# Fitting a minibinder to an RTX toxin-activating lysine-acyltransferase

How does a small protein cover a surface where oily and charged side chains lie side by side? Burying the oily ones can favor association, but burying a charge without a partner is costly. This is the problem posed by a largely helical site on an RTX toxin-activating lysine-acyltransferase from Sphingomonadales. All structures and binding effects here come from evaluating computer models of the interface, not from measurement.

Target sequence: MTTQNIGTQTFGAAQPAKTVSQVLGEITWLLSQSATHKNLFISDLEWFVMPAILLEQFRLFPGPNGQPAGLVLWASISEETEQRLREHKVRLSPHEWKGGSNLWLIEMVSPFGGQEEMLVDLAESVFHGKPFKYQIAGPNGVDVVTYNSALN

Starting binder, 94 residues: DDARTVRRMIMEMPVSNILDFAVGVKKYLKAKRNGDDKAANKHFKKLMKKFPQYSEEDHKKFLKFAEKHGGGDDDDDDEIYLLFKLVKQLFNAN

Structure prediction before any mutation:
Amino acid sequence: MTTQNIGTQTFGAAQPAKTVSQVLGEITWLLSQSATHKNLFISDLEWFVMPAILLEQFRLFPGPNGQPAGLVLWASISEETEQRLREHKVRLSPHEWKGGSNLWLIEMVSPFGGQEEMLVDLAESVFHGKPFKYQIAGPNGVDVVTYNSALN
Amino acid sequence: DDARTVRRMIMEMPVSNILDFAVGVKKYLKAKRNGDDKAANKHFKKLMKKFPQYSEEDHKKFLKFAEKHGGGDDDDDDEIYLLFKLVKQLFNAN
């Protein structure tokens, strides 16, 4: 029962099961609210989000009124795919999204804040305390962060 | 026609049902590839029972489309890869 009211997005209750079209619509709307994502081509949805939707490797975070407020896409990738992600931003092929055992956040969309709350929720409810990795912007393109709930 | 039905069936399906549906489709296709009509019919009936929101005609159209566009894959391929091939066809079709 920890609500973050000081400058952060408050996430609402979990939503009932949704269809593919409902999820795609909510994701698309949320992407349009993100400065870094709003200029994606509609054709990018086929490779950018559809693998995560079909594999159910995504989590939508509703706001207090039920509207989409946050999104995470993740993959369980091979050592080969992880090596590529350590070096640069890559487009994953469909097989790569579930190609191994290395847990990675592929995308995190939080245009209204709440990133830390999303990471905590995923660590607890999806990854069950297992470490996972994600990219951040770095001096030479990308840097890699490991999220480990035991250290947070 | 068949593509229109396939689009609707995938887009209207609860995400939580996708994997089970893909498994059923893959089992049907494997039986068809092996010429085992009895097994294919069994898997067809199982799909209709598990996904009663789609008519028998809808299921037939889906399986016909999947047989045409989902064939030729290695038997070891993940069930989701089958659906990826179909979705790719639907995104690229006009």

Initially, the binder's Met11, Met13 and Val15 form backbone hydrogen bonds with target Ser21, Val20 and Lys18, respectively. Binder helix 5 lies against a patch that includes target Pro51, Leu54, Leu55 and Pro94. Each step makes replacements in the best design so far, called the template.

## Step 1: S16P

Problem: Binder Ser16, in helix 2, only grazes target Ala17 and Glu56. What does a rigid proline do here?

Solution: The replacement is predicted to be neutral. Pro16 rests against target Ala17, apparently too minor a contact to matter. The template stays.

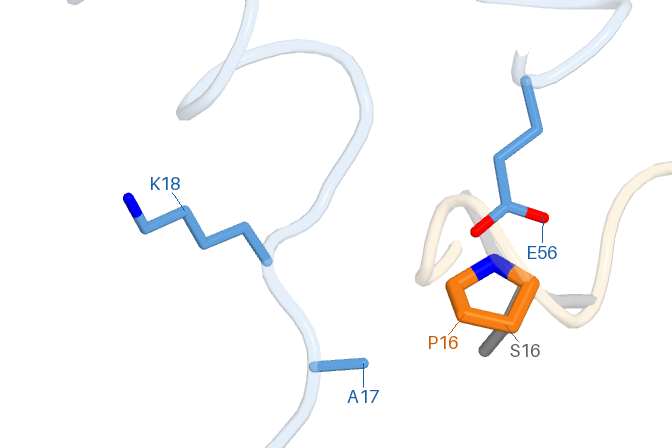
S16P beside target Ala17, Lys18 and Glu56, with the old side chain gray, the new one orange and target residues blue. Each close-up shows one of several predicted models, with close polar atoms joined by dashes; some don't hold up in repeat predictions, and the text doesn't count them.

## Step 2: F84M+K88E+F91M

Problem: In binder helix 5, Phe84 contacts target Pro51, Leu54 and Pro94, Lys88 brushes Glu46, and Phe91 lies on Glu46 and Met50. How does the helix fare with methionines for rings and a reversed charge?

Solution: Predicted binding is improved, and this becomes the template. Met84 touches target Pro51, Leu55, Pro94 and His95. Glu88 meets Pro94 and hydrogen-bonds to His95, while Met91 reaches Trp47 and Pro94. Flexible side chains may follow this surface better than rings, though no single replacement can take the credit.

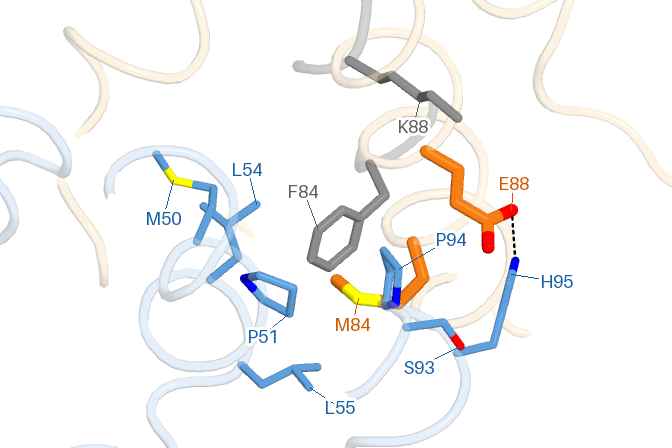
F84M and K88E with target Pro51, Leu54, Leu55, Pro94 and His95.

## Step 3: S16P

Problem: Binder Ser16 still skims target Ala17 and Glu56. Does proline act differently in the new template?

Solution: Predicted binding is again unchanged. Pro16 makes the same contact with target Ala17, and the template keeps serine.

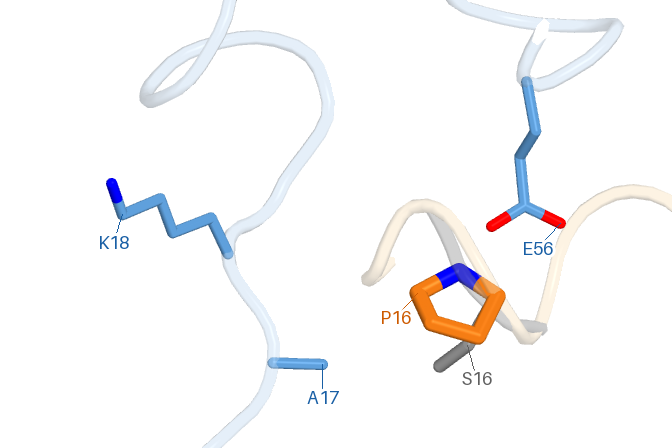
S16P near target Ala17, Lys18 and Glu56.

## Step 4: R4A

Problem: Arg4, in binder helix 1, has no lasting contact with the target. What happens when it shrinks to alanine?

Solution: The replacement is predicted to be deleterious and is dropped. Ala4 makes no contact either, but binder Ile10, Ile80 and Met84 lose touch with target Leu54, Lys98 and His95, respectively. The effect seems indirect, perhaps acting through the binder's own fold.

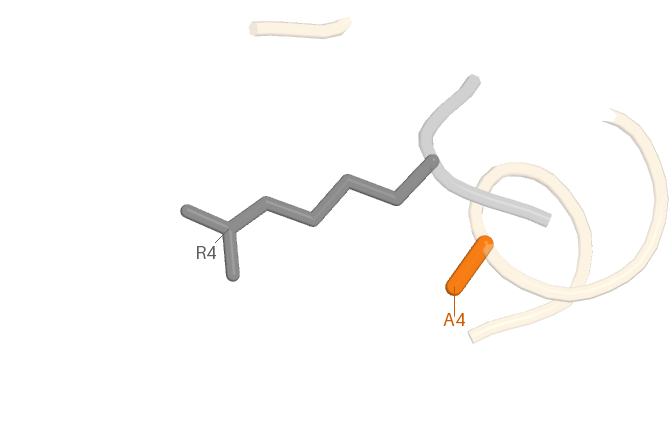
R4A, with no target residue near enough to draw.

## Step 5: E12D+V15A+M91L

Problem: Binder Glu12, in helix 1, grazes target Thr19. Val15, in helix 2, lies against target Val20 and Glu56, and Met91 against Trp47 and Pro94. What follows from shortening the first two and branching the third?

Solution: The modelled interaction gets weaker, so the template stands. Asp12 still grazes target Thr19. Ala15 keeps the backbone bond to Lys18 but loses its packing, and Leu91 touches only Glu46. Lost nonpolar contact is a likely cause, although the replacements cannot be judged separately.

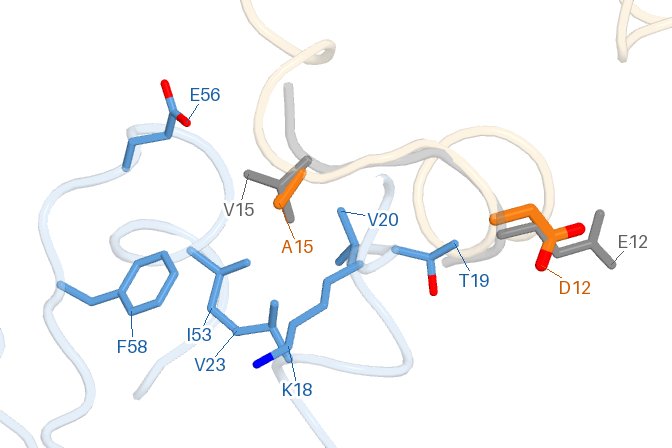
V15A and E12D with target Lys18, Thr19, Val20 and Glu56.

## Step 6: M13V

Problem: Met13, in the binder loop after helix 1, hydrogen-bonds to target Val20 backbone to backbone. Does its side chain matter?

Solution: Valine is computed to be unfavorable and is not kept. The backbone bond survives, but contacts shift elsewhere: binder Ile10 and Leu83 leave target Leu54 as Ile80 moves onto it. Methionine may help position the surrounding helices.

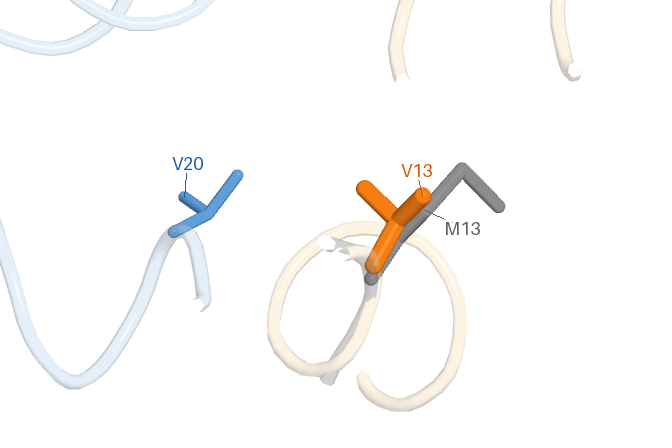
M13V beside target Val20.

## Step 7: I80S

Problem: Ile80, in binder helix 5, presses against target Leu55 and Lys98. How does a small polar residue compare?

Solution: Serine is predicted to stabilize the complex and enters the template. Ser80 hydrogen-bonds to target Lys98, while binder Met84 gains contact with Leu54 and binder Pro14 with Ala17. A hydroxyl plausibly suits the lysine's charged tip, and less bulk may let the helix settle.

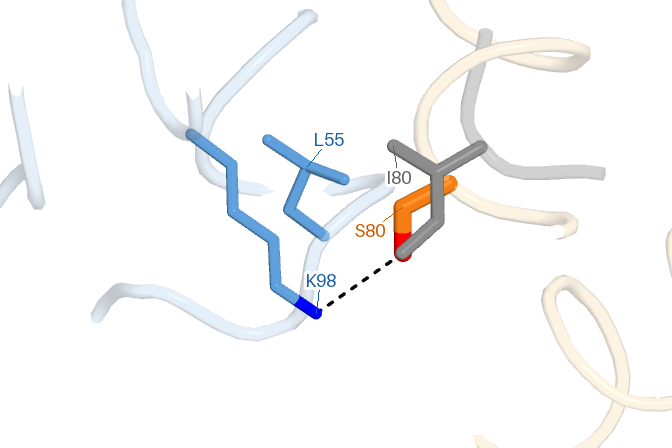
I80S with target Leu55 and Lys98.

## Step 8: G72V

Problem: Gly72 sits in a binder loop without steady target contact. What does a branched side chain change?

Solution: Predicted binding stays about level, and the template is retained. Val72 also misses the target. Binder Pro14 slips off target Ala17 at no evident cost.

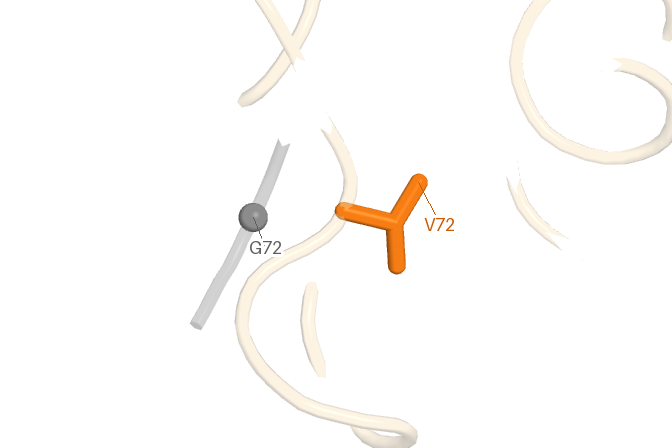
G72V, with no target residue within drawing range.

## Step 9: M84W

Problem: Binder Met84 now touches target Pro51, Leu54, Leu55, Pro94 and His95. How does a large aromatic side chain fare here?

Solution: Predicted binding is greatly reduced, so methionine stays. Trp84 loses target Leu54 and His95. Binder Ser80 gives up its bond to target Lys98, which pairs with binder Asp78 instead. The rigid indole is probably too bulky to seat as methionine does.

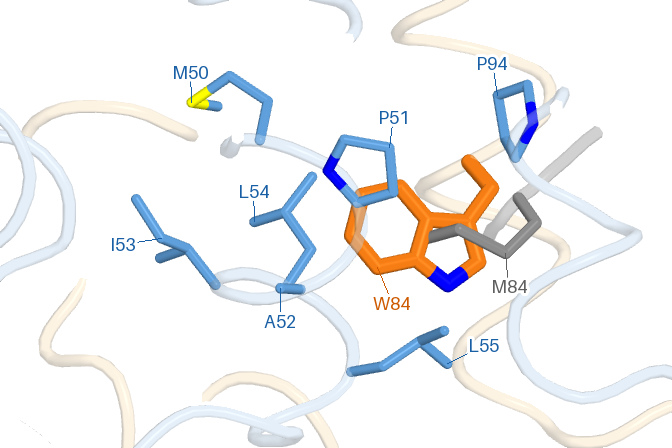
M84W among target Pro51, Leu54, Leu55 and Pro94.

## Step 10: I10Q+M13Q+L19K

Problem: Binder Ile10, in helix 1, contacts target Leu54, and Met13 bonds to the Val20 backbone. Binder Leu19, in helix 2, skims Leu54, Leu55 and Glu56. What if all three become polar?

Solution: The combination is predicted to be strongly deleterious and is discarded. The variant cannot be placed reliably on the target, so its contacts are unknown. Losing nonpolar side chains may disrupt the interface, the binder's core, or both.

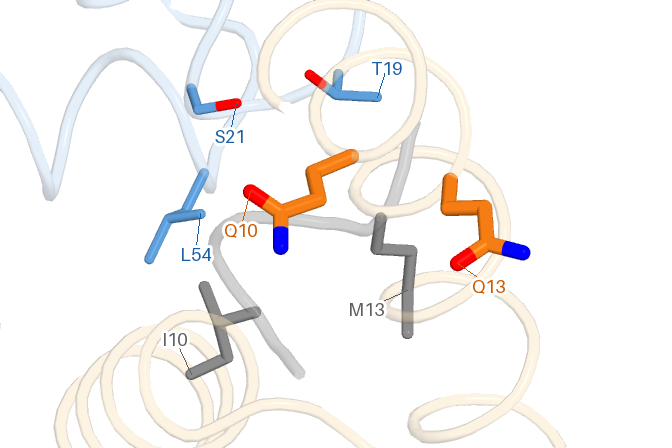
M13Q and I10Q laid onto the earlier design's pose, with target Thr19, Ser21 and Leu54.

## Step 11: V23E

Problem: The binder's Val23, in helix 2, makes no regular target contact. Does a negative charge register here?

Solution: Glutamate is computed to be neutral, probably because it too stays clear of the target. The template carries on unaltered.

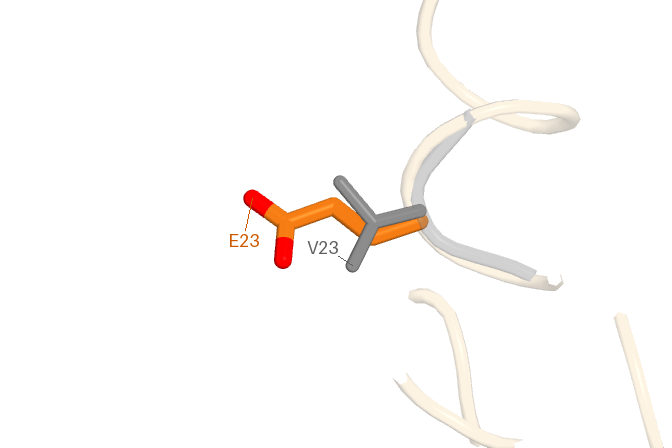
V23E on the binder, with no target residue close enough to show.

## Step 12: D1S

Problem: Asp1, at the binder's N-terminus, has no stable hold on the target. What comes of removing its charge?

Solution: The modelled interaction is essentially unchanged, and aspartate remains. Ser1 finds no partner. Binder Val15 gains target Phe58 and Pro14 loses Ala17, with no apparent net effect.

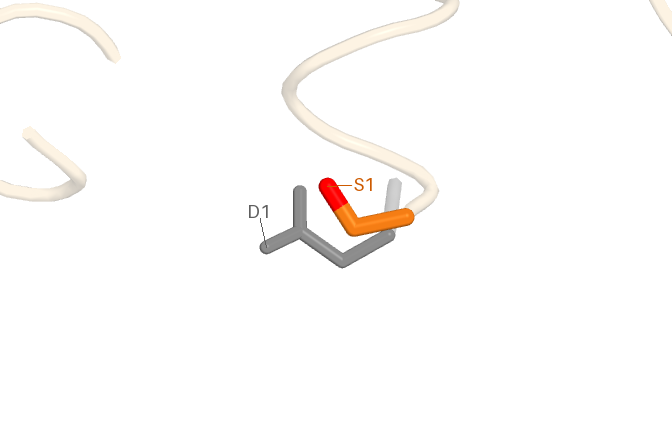
D1S, with no target residue nearby to draw.

## Step 13: M84F+E88K+M91F

Problem: Binder Met84 spans the patch around target Leu54, Glu88 meets Pro94 and His95, and Met91 touches Glu46, Trp47 and Pro94. How do the starting residues perform with Ser80 present?

Solution: The reversal is predicted to destabilize the complex and is set aside. Phe84 lacks the contact with target His95, Lys88 only brushes Glu46, and Phe91 trades Trp47 and Pro94 for Met50. The Ser80 bond to target Lys98 also disappears. Together with step 2, this suggests that engaging target Pro94 and His95 helps.

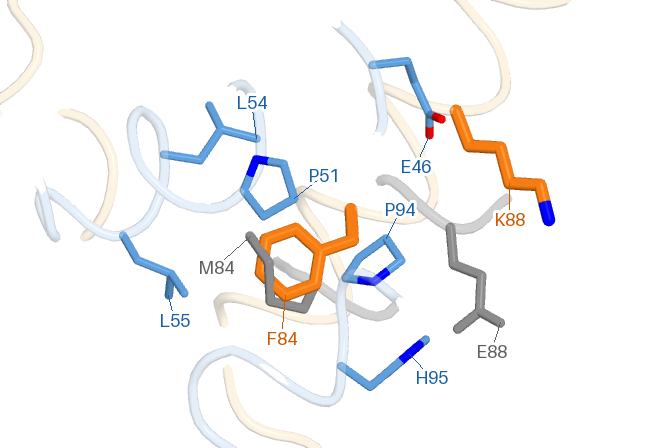
M84F and E88K with target Glu46, Pro51, Leu54, Leu55, Pro94 and His95.

## Step 14: L19I+E88P+M91K

Problem: Binder Leu19 lightly touches target Leu54, Leu55 and Glu56. Glu88 bonds to target His95, and Met91 lies on Glu46, Trp47 and Pro94. What do isoleucine, proline and lysine bring?

Solution: The modelled interaction gets much weaker, and the template is kept. Ile19 contacts target Glu56 and Lys91 forms a salt bridge with Glu46, but Pro88 has no steady partner. Proline may distort helix 5, and the salt bridge evidently cannot offset the combined losses.

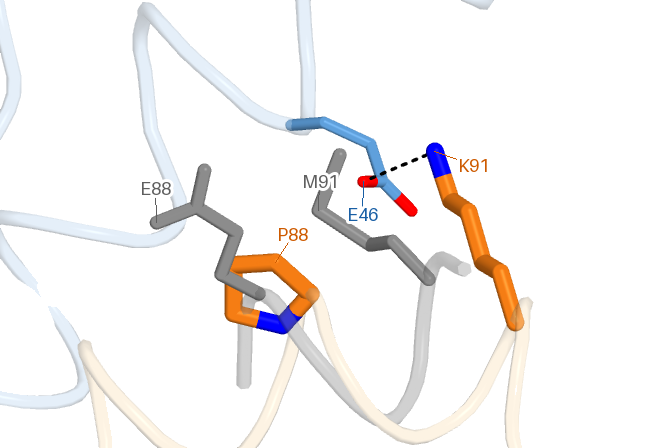
M91K and E88P with target Glu46, the old binder laid onto the new pose.

## Step 15: L82F

Problem: Leu82 belongs to binder helix 5 but lacks steady target contact. Does a ring here make a difference?

Solution: Phenylalanine is predicted to be neutral and is not adopted. It does not engage the target either, and added packing of binder Ser80 on target Lys98 brings no clear gain.

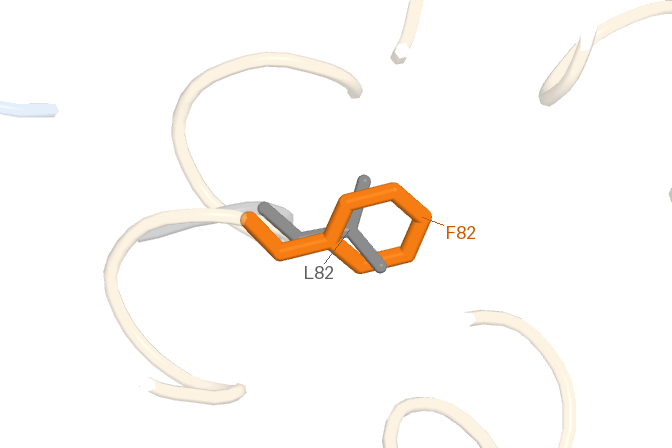
L82F, with no target residue close enough to appear.

## Step 16: E12L+M13N+M84E

Problem: Binder Glu12 grazes target Thr19, Met13 bonds to the Val20 backbone, and Met84 covers the patch around Leu54. What results from making the first nonpolar, the second polar and the third charged?

Solution: The set is computed to be highly unfavorable, leaving the template in place. Leu12 skims target Thr19 and Ser21, and Asn13 keeps the backbone bond. Glu84 loses its hold on the target, and binder Ser80 no longer bonds to Lys98. A carboxylate probably suits this oily patch poorly, though the other replacements may contribute.

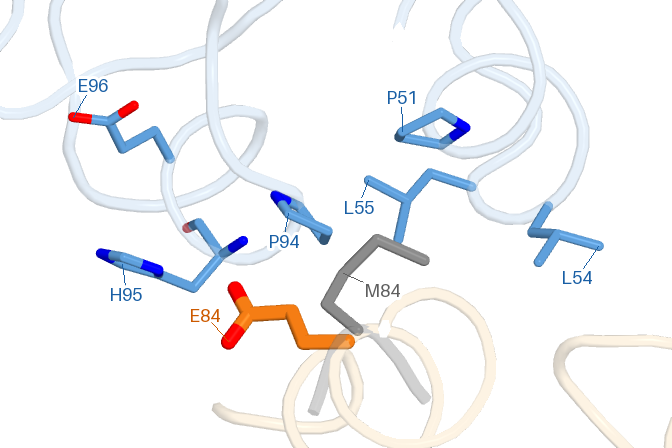
M84E with target Pro51, Leu54, Leu55, Pro94 and His95.

## What this target wants

The best design is the template from step 7, carrying I80S+F84M+K88E+F91M. Its interface is modelled with confidence, and its predicted binding is far better than that of the starting binder.

Final sequence: DDARTVRRMIMEMPVSNILDFAVGVKKYLKAKRNGDDKAANKHFKKLMKKFPQYSEEDHKKFLKFAEKHGGGDDDDDDESYLLMKLVEQLMNAN

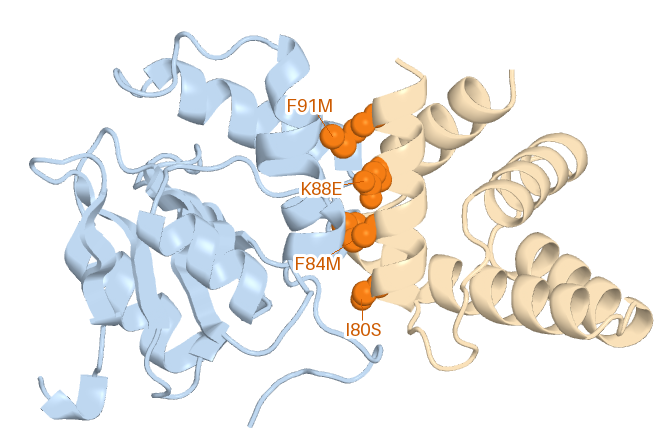
The final complex, target pale blue and binder pale orange, with side chains that differ from the start as orange spheres.

The predictions favor a binder that holds two regions. In one, binder residues 11, 13 and 15 pair with the backbone of target Ser21, Val20 and Lys18. Methionine is preferred to valine at 13, and nonpolar Ile10, Val15 and Ile18 cover the area around target Val20 and Leu54.

In the other, helix 5 does best with flexible, nonpolar Met84 on target Pro51, Leu54, Leu55 and Pro94, and with small, polar Ser80 bonding to Lys98. Glu88 facing target His95 and Met91 against Trp47 and Pro94 are favored as a group with Met84.

The predictions argue against tryptophan at binder position 84 and against trimming Arg4 to alanine. With less certainty, since they come only in combinations, they also disfavor a charge at 84, proline at 88 and polar residues at 10, 13 and 19. The replacements tried at 1, 16, 23, 72 and 82 make little predicted difference.